Side-chain choices for a nanobody against a DUF2119 protein

A protein surface that mixes oily side chains with charged ones poses a chemical problem. Covering the nonpolar groups releases water and generally helps binding, but covering a charge is costly unless a partner replaces the water it loses. We face such a surface, assembled from helices, strands and loops, on the DUF2119 domain-containing protein from Methanobacterium.

Here is the target: MVFKKIINKGYNPTRLFIGGVHGKEGLTTIDAISNISENDVKNGNLTMYNFDKSPYISTLDRHYYGSKRGKEIISIIRDIKPEMYVELHCYNSNSFSKLTNLNRKESTGVPPLIHLEKGVLIGSTSPYIRTSLFKEWDVCITLEIPCNYSIESLEVYLNVMKAVAGSKDKYELLDRLRADYPEQVKTAAKYAVELYWDGYPPL

And here is our starting binder, a nanobody of 117 residues: QLQLVESGGGLVQAGGSLRLSCTASGSTFIMGWFRQGPGKEREFVASIVVFEGTTYYVDSVKGRFTISRDNAKNTLYLQMNSLKSEDTAVYYCAAPTDWLNFALYHWGKGTRVTVSS

Predicted structure:
């Protein structure tokens, strides 16, 4: 069963949340996305999807985007053209070090995810869609929660989602996240320098 | 859309100084200078974390170049002193789109610096 909900309070900004993008992650992300209410959106609009089970293919694998689920995700993004996109994931806690280590760039081609708190991780989306489906200034977030999450982890995860839903633009959102996570923004700046100094910039 | 506009390039004798400017049309979290010399790949020169002022430099320019920013004017500067012929390059201003997406950079059109001996 596909969860779908639309909250419309105007034209701008246009926001899209998608959970259940592969595997069984939709069984976890539903607990977060179903708790976004009308009052969380202050202006603009928000479209939300949470999908059921599908075969697991990594979103960092190009073959994902040729799969049935990957094509569904692409179609939704093309139809909505969101200025703010949040892709909702869960992860096995044993993978925390792998997802947050600098070596992730070498092994996967993408930067490490940033740990906010309580196991909640944040980063950008797959390069296979980031450059082709979104404008340079669009907000594109991957948000990760442990699949066996605590209530505290869910609260952090929801608070980030509500910040996206309730911010009037990219700059307000980034200011709110920086106010809550100043050390994590410093880590992101350090990674920008360290990971792209030699091979700057990826095209 | 973020726009980055460089200025201040020119012809200068070795040992001289130049100051490059880059005006940004919107908010950034880190800004930097890159350069591309004749027949060379583009290389990192210096960067500054906008909200904290922390700076980074490639070793070959440390002590000679100073990056700074005027937040009121949304303008990035590169003060280049004791210039050498190997500093001859097109200098580009760059910024990532936000702190979550450091793989995507917006680039200026560049400003040419020529250091004659």
């Amino acid at each position: 069963m596909v969860f779908k909900k639309i909250i419309n309070k105007g034209y701008n900004p246009t926001r899209l949340f998608i959970g259940g993008v592969h595997g069984k992650e939709g069984l976890t992300t539903i607990d977060a996305i179903s708790n976004i209410s009308e009052n969380d959106v202050k202006n603009g609009n928000l479209t939300m999807y949470n999908f059921d089970k599908s075969p697991y293919i990594s979103t960092l694998d190009r073959h994902y985007y040729g799969s049935k689920r990957g094509k569904e995700i692409i179609s939704i993004i093309r139809d909505i053209k969101p200025e703010m996109y949040v892709e909702l994931h869960c992860y096995n806690s044993n993978s925390f070090s792998k997802l947050t280590n600098l070596n992730r760039k070498e092994s996967t081609g993408v930067p490490p995810l940033i740990h906010l708190e309580k196991g909640v991780l944040i980063g950008s989306t797959s390069p296979y869609i980031r450059t082709s489906l979104f404008k340079e200034w669009d907000v594109c977030i991957t948000l990760e929660i442990p699949c066996n999450y605590s209530i505290e982890s869910l609260e952090v995860y929801l608070n980030v989602m509500k910040a996206v839903a309730g911010s009037k633009d990219k700059y307000e959102l980034l200011d709110r996240l920086r106010a809550d996570y100043p050390e994590q923004v410093k880590t992101a700046a350090k990674y920008a320098v360290e990971l792209y100094w030699d091979g700057y910039p990826p095209l | 859309q973020l726009q980055l506009v460089e200025s201040g390039g020119g012809l200068v004798q070795a040992g001289g100084s130049l100051r490059l400017s880059c005006t940004a049309s919107g908010s950034t979290f880190i800004m930097g200078w890159f350069r591309q010399g004749p027949g060379k790949e583009r290389e990192f020169v210096a960067s500054i974390v906008v909200f904290e002022g922390t700076t980074y430099y490639v070793d070959s320019v440390k002590g000679r170049f100073t990056i700074s920013r005027d937040n009121a004017k949304n303008t990035l500067y590169l003060q280049m002193n004791s210039l050498k012929s190997e500093d001859t390059a097109v200098y580009y201003c760059a910024a990532p789109t936000d702190w979550l997406n450091f793989a995507l950079y917006h680039w200026g059109k560049g400003t040419r610096v020529t250091v004659s001996s």

Every structure and every change in binding here is computed, and none is measured. Residues are numbered sequentially along each chain, without an antibody numbering scheme. Each variant is made from, and compared with, the best design so far, which we call the baseline.

We begin with W99->Q, which trades a large aromatic ring in the binder's third hypervariable loop, CDR3, for a polar amide. The starting design cannot be placed reliably on the target, so we cannot say what W99 touches. Looking at this substitution, the predicted binding verdict is unfavorable, and we keep the baseline. The variant's placement is also uncertain, so the loss of nonpolar surface is only a possible reason.

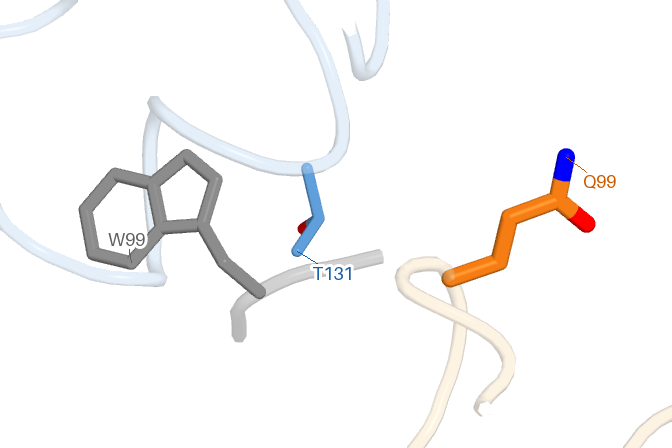
The W99->Q site near target T131, with the old binder laid onto the new pose, the old side chain in gray, the new one in orange and the target in blue. In every panel, a dashed line is a polar contact in that particular model; the text counts only contacts that most of the models share.

Next come S47->K, E52->M and T97->N together, adding a positive charge, removing a negative one and exchanging a small alcohol for an amide. The partners of the original residues are unknown. Within the binder, these changes decrease its predicted affinity, and we leave them behind. With no dependable structure, and all three made at once, we cannot single out a cause.

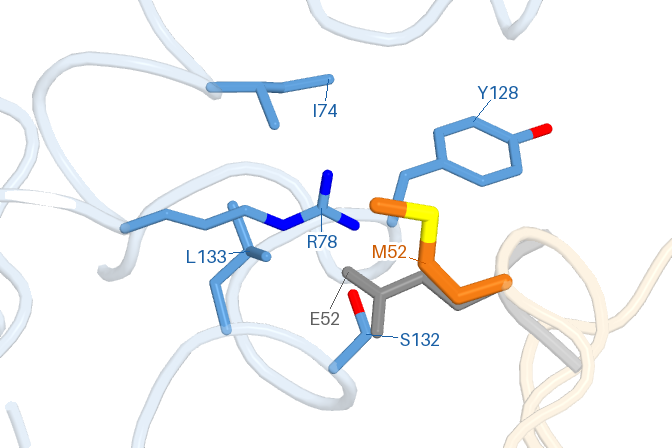
The E52->M site, with the old binder laid onto the new pose, and target I74, R78, Y128, S132 and L133.

Now take F29->A, F51->N and W99->Y, which remove two aromatic rings and shrink another, again with no known contacts to go on. Scoring this combination suggests poorer binding, so the baseline stands. The model still offers no trustworthy arrangement. There may be less surface to bury, but we cannot separate the three effects.

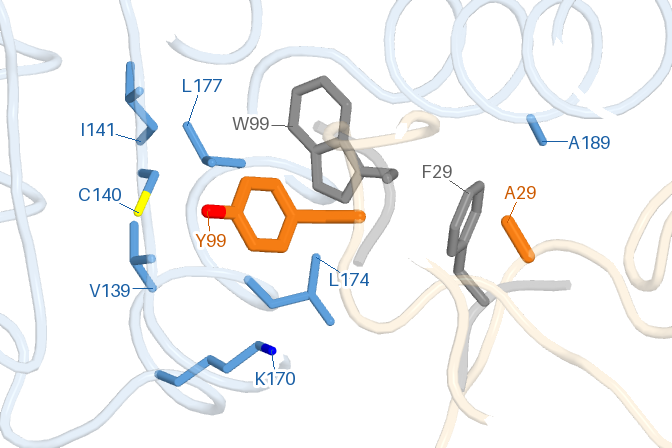
W99->Y and F29->A, shown with target residues including I141, L174, L177 and A189.

H106->A cuts an imidazole at the end of CDR3, its partners undetermined, back to a methyl group. Here the computed binding verdict is about neutral, and we retain histidine. The complex remains ill defined, although the result suggests that this ring contributes little in the starting design.

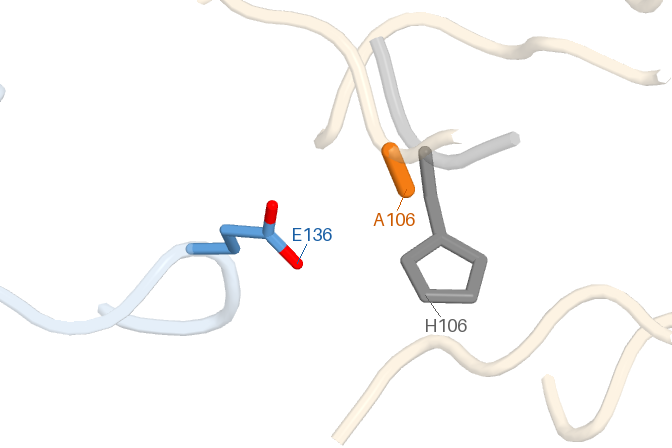
The H106->A site with target E136.

D98->P replaces an acidic loop residue, whose contacts are likewise unknown, with a ring that constrains the backbone. The change is predicted to decrease the binder's affinity, and aspartate stays. No reliable contacts explain this. Proline may restrict the loop in an unhelpful way, or the charge may matter.

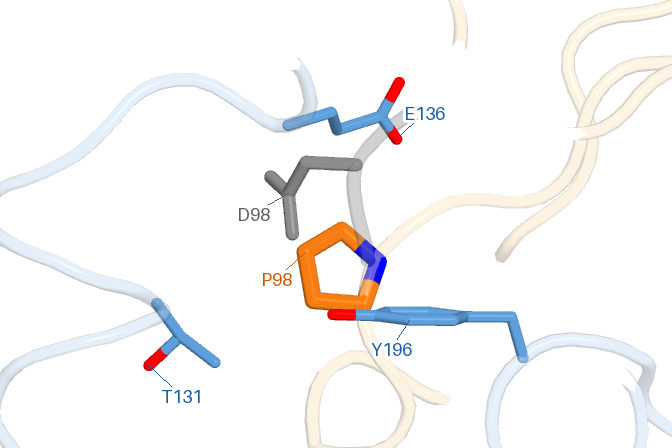
D98->P, with the old binder superimposed on the new pose, and target T131, E136 and Y196.

With W99->M, we exchange the tryptophan, still without an assigned partner, for a flexible nonpolar chain. Scoring it suggests poorer binding, and we keep W99. This variant has no settled placement either. Since glutamine and methionine each fall short, a reasonable inference is that the position needs the size or flat shape of tryptophan, beyond simple greasiness.

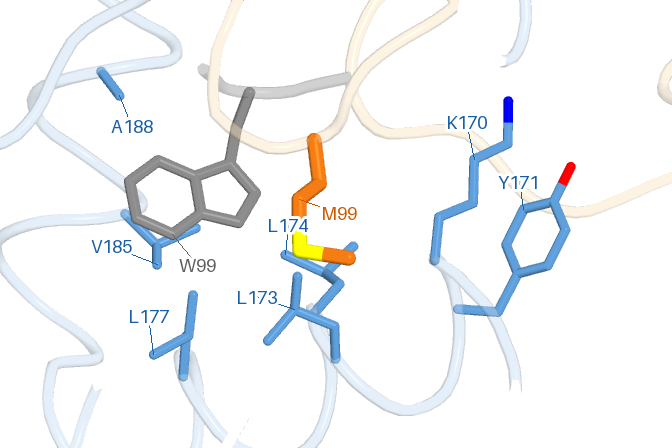
W99->M among target residues including L174, L177, V185 and A188.

P96->I replaces a proline near the start of CDR3 with a branched hydrocarbon side chain. We have no dependable view of what the proline touches. The predicted binding verdict is strongly favorable, and this variant becomes the baseline. The binder now takes a well-defined position, yet I96 only grazes target A192. So little contact hardly explains so large a gain. Perhaps removing proline's constraint lets the loop present its other side chains to the target.

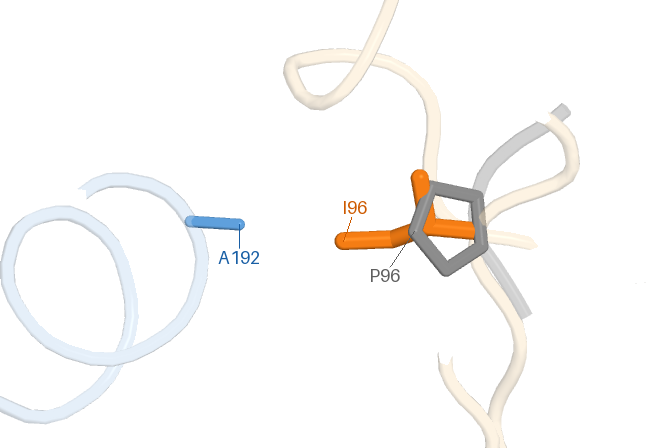
The P96->I site with target A192.

L100->G removes a side chain that rests against I122 and I141 on the target's strands and L174 on a helix. Within the binder, this change sharply decreases predicted affinity, so leucine stays. The glycine variant can no longer be placed with confidence. It probably leaves that nonpolar patch uncovered, and it may also make the loop too mobile.

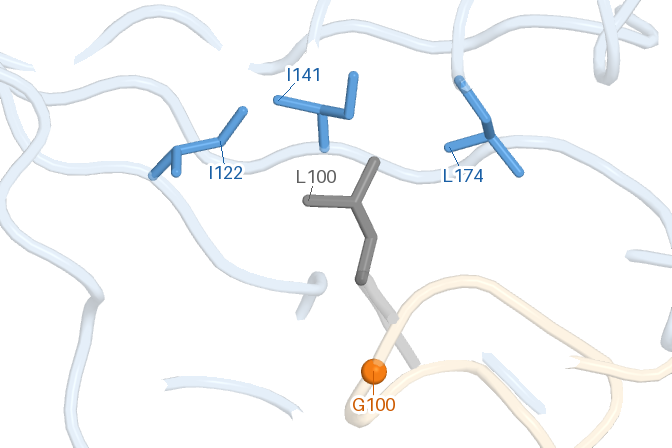
L100->G, with the variant laid onto the earlier design's pose, beside target I122, I141 and L174.

Consider S27->N, F102->P and Y105->I together. In the baseline, binder S27 lies against target Y171, and binder Y105 against target Y196. Binder F102 spreads across target P111, A188, Y191, A192, L195 and Y196. Scoring the combination suggests much better binding, and we carry all three substitutions forward.

N27 keeps target Y171, P102 covers just target A192 and Y196, and I105 now meets target W197. Elsewhere, binder I30 picks up target V193 and binder A94 picks up target W197, while binder N101 loses its hydrogen bond to target S124. The smaller CDR3 side chains may let the nanobody settle more closely against the helix bearing V193 and W197, but the credit belongs to the set.

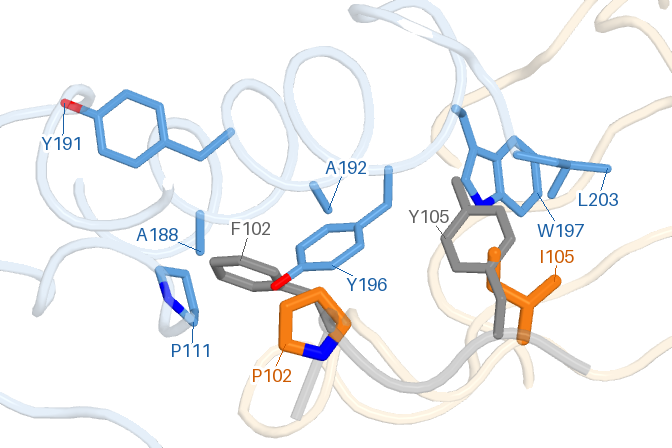
F102->P and Y105->I with target residues including P111, A192, Y196 and W197.

L100->K puts a positive charge where leucine still contacts target I122, I141 and L174. Looking at this substitution, the computed binding verdict is strongly unfavorable, and the baseline holds. The model loses any clear binding arrangement. A likely reason is that lysine's charged tip would have to shed water among hydrocarbon side chains that offer nothing in return.

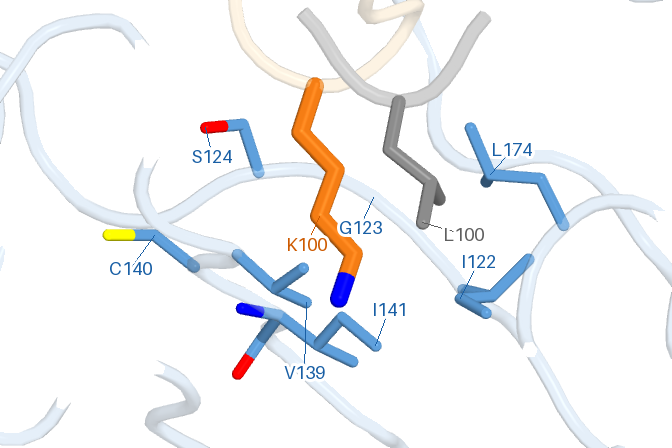
L100->K, with the variant overlaid on the earlier design's pose, and target residues including I122, S124, I141 and L174.

T97->K lengthens and charges a residue that only brushes target K170 and L174. The change greatly decreases the binder's modelled affinity, and we keep threonine. K97 makes only glancing contact with target W137 and Y171. Repulsion from target K170 is plausible, as is a poor fit for the longer chain.

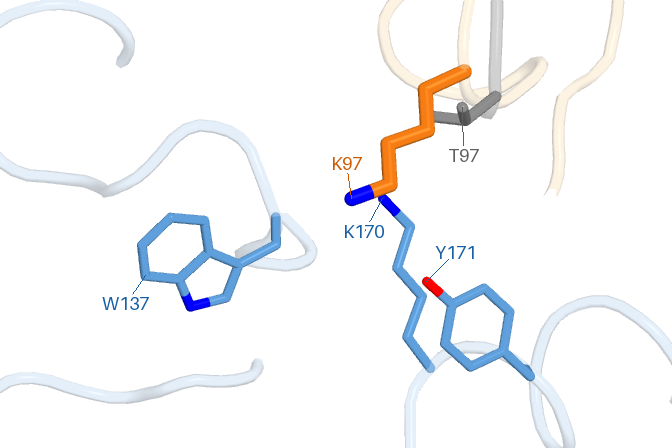
The T97->K site with target W137, K170 and Y171.

L100->T places a shorter, branched, partly polar residue where leucine meets target I122, I141 and L174. Scoring it suggests essentially unchanged binding, so leucine remains in the baseline. Of those partners T100 keeps only I122, and its backbone forms a hydrogen bond with the backbone of target S124. Binder Y56 gains target P202, while binder I30 loses target V193. These exchanges may balance. Unlike glycine or lysine, threonine can apparently cover part of the patch without bringing a charge to it.

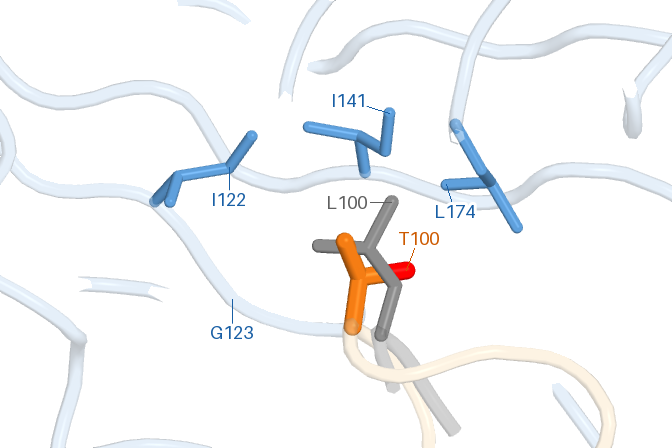
L100->T beside target I122, G123, I141 and L174.

F29->I changes a residue in the binder's first hypervariable loop, whose ring lies on the target's helical V185 and A189. The predicted verdict on binding is strongly unfavorable, and phenylalanine stays. I29 finds no lasting contact, and binder V49 loses target A189, although binder Y56 gains target P201. Isoleucine is nonpolar too, so what is missing is probably the reach and broad face of the ring.

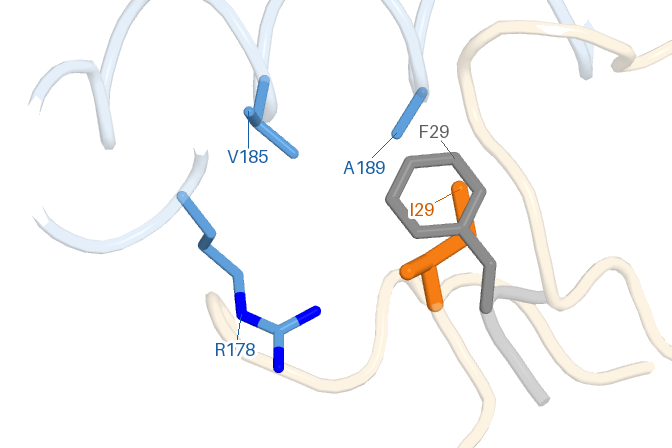
The F29->I site with target R178, V185 and A189.

A103->Y installs a large phenol where a methyl group sits against target Y196. Within the binder, this change lowers predicted affinity, and we keep alanine. Yet the tyrosine retains Y196, reaches target P111, S124 and R130, and forms hydrogen bonds to target S124 and the backbone of T125. These added contacts do not explain the loss. The cost of accommodating the ring, or of stripping water from polar groups, may outweigh them.

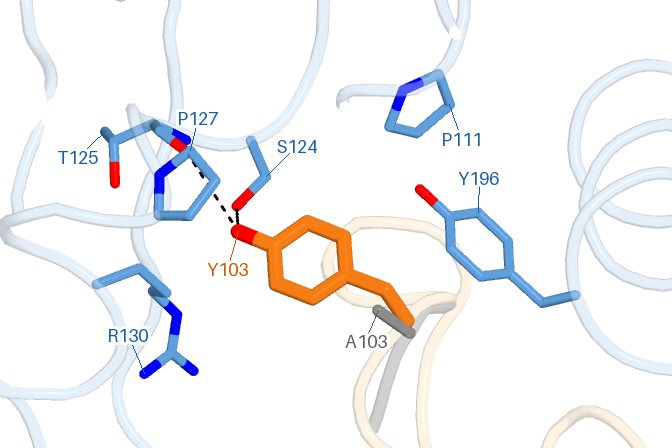
A103->Y with target residues including P111, S124, T125, R130 and Y196.

E52->D keeps a negative charge but shortens its tether by one carbon, at a position in the second hypervariable loop that just skims target K186. Scoring this substitution suggests better binding, and it joins the baseline. D52 still only skims K186. The new contacts lie in the nanobody's framework, where E41 meets target P201 and R42 meets target Y200. A small shift of the whole binder is possible, but the local contacts leave the gain unexplained.

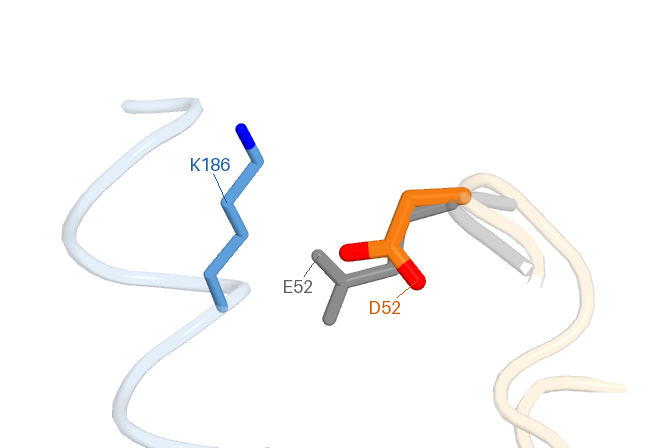
The E52->D site with target K186.

I96->F introduces an aromatic ring where isoleucine, in the current baseline, presses against target W197. Looking at this substitution, the computed binding verdict is strongly unfavorable, so isoleucine stays. F96 touches target A192 as well as W197, and binder L100 gains contact with target L174. However, binder F34 and R42 lose target Y200, and binder E41 loses target P201. The ring may act as a wedge, lifting the framework away from that target loop.

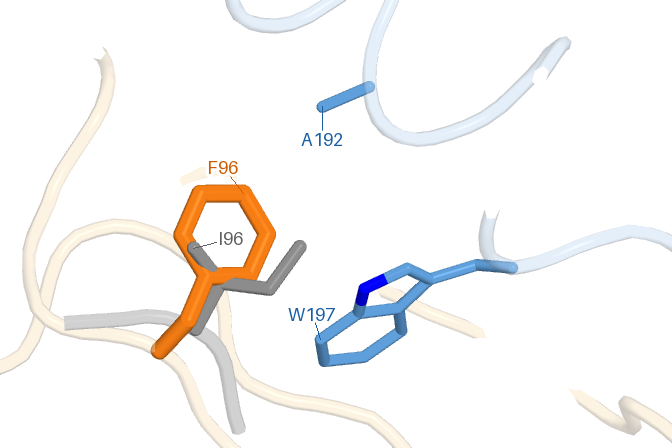
I96->F beside target A192 and W197.

Our best design overall therefore carries S27->N, E52->D, P96->I, F102->P and Y105->I. It is predicted to bind far better than the start, and its interface is modelled with confidence.

Its sequence is: QLQLVESGGGLVQAGGSLRLSCTASGNTFIMGWFRQGPGKEREFVASIVVFDGTTYYVDSVKGRFTISRDNAKNTLYLQMNSLKSEDTAVYYCAAITDWLNPALIHWGKGTRVTVSS

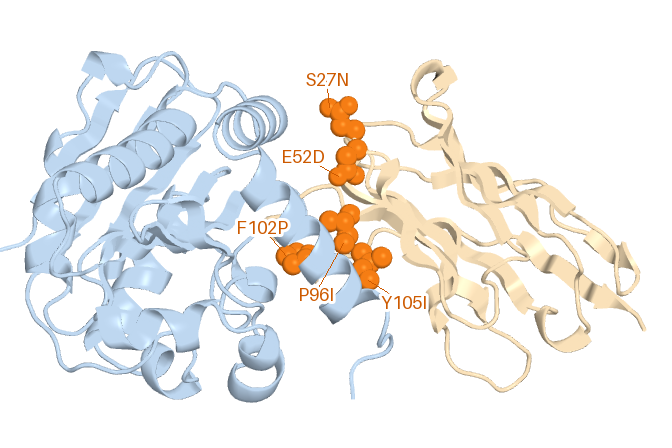
The whole final complex, with the target in pale blue, the binder in pale orange and the side chains that differ from the start as orange spheres.

So what does this target want? The predictions favor broad nonpolar coverage with large rings in particular places. Binder W99 lies among target I122, L174, L177, V185 and A188, and binder F29 covers target V185 and A189. Binder position 100, against the target's strands, suits an uncharged side chain that can pack, with leucine and threonine about equal. Target W197 is surrounded by binder residues including I30, F34, F44, I96 and I105, while target Y200 meets binder F34, R42, I105 and W107.

Around those contacts, the predictions favor compact binder residues: isoleucine at 96, alanine at 103, and P102 with I105, supported only as a set with N27. Near the target's lysines, they favor short polar or acidic side chains, with binder T97 hydrogen-bonding to target K170, binder D98 alongside it, and binder D52 close to target K186. They argue against smaller replacements for binder F29 or W99, lysine at 97 or 100, glycine at 100, proline at 96 or 98, and bulky rings at 96 or 103, even when such a ring touches more of the target.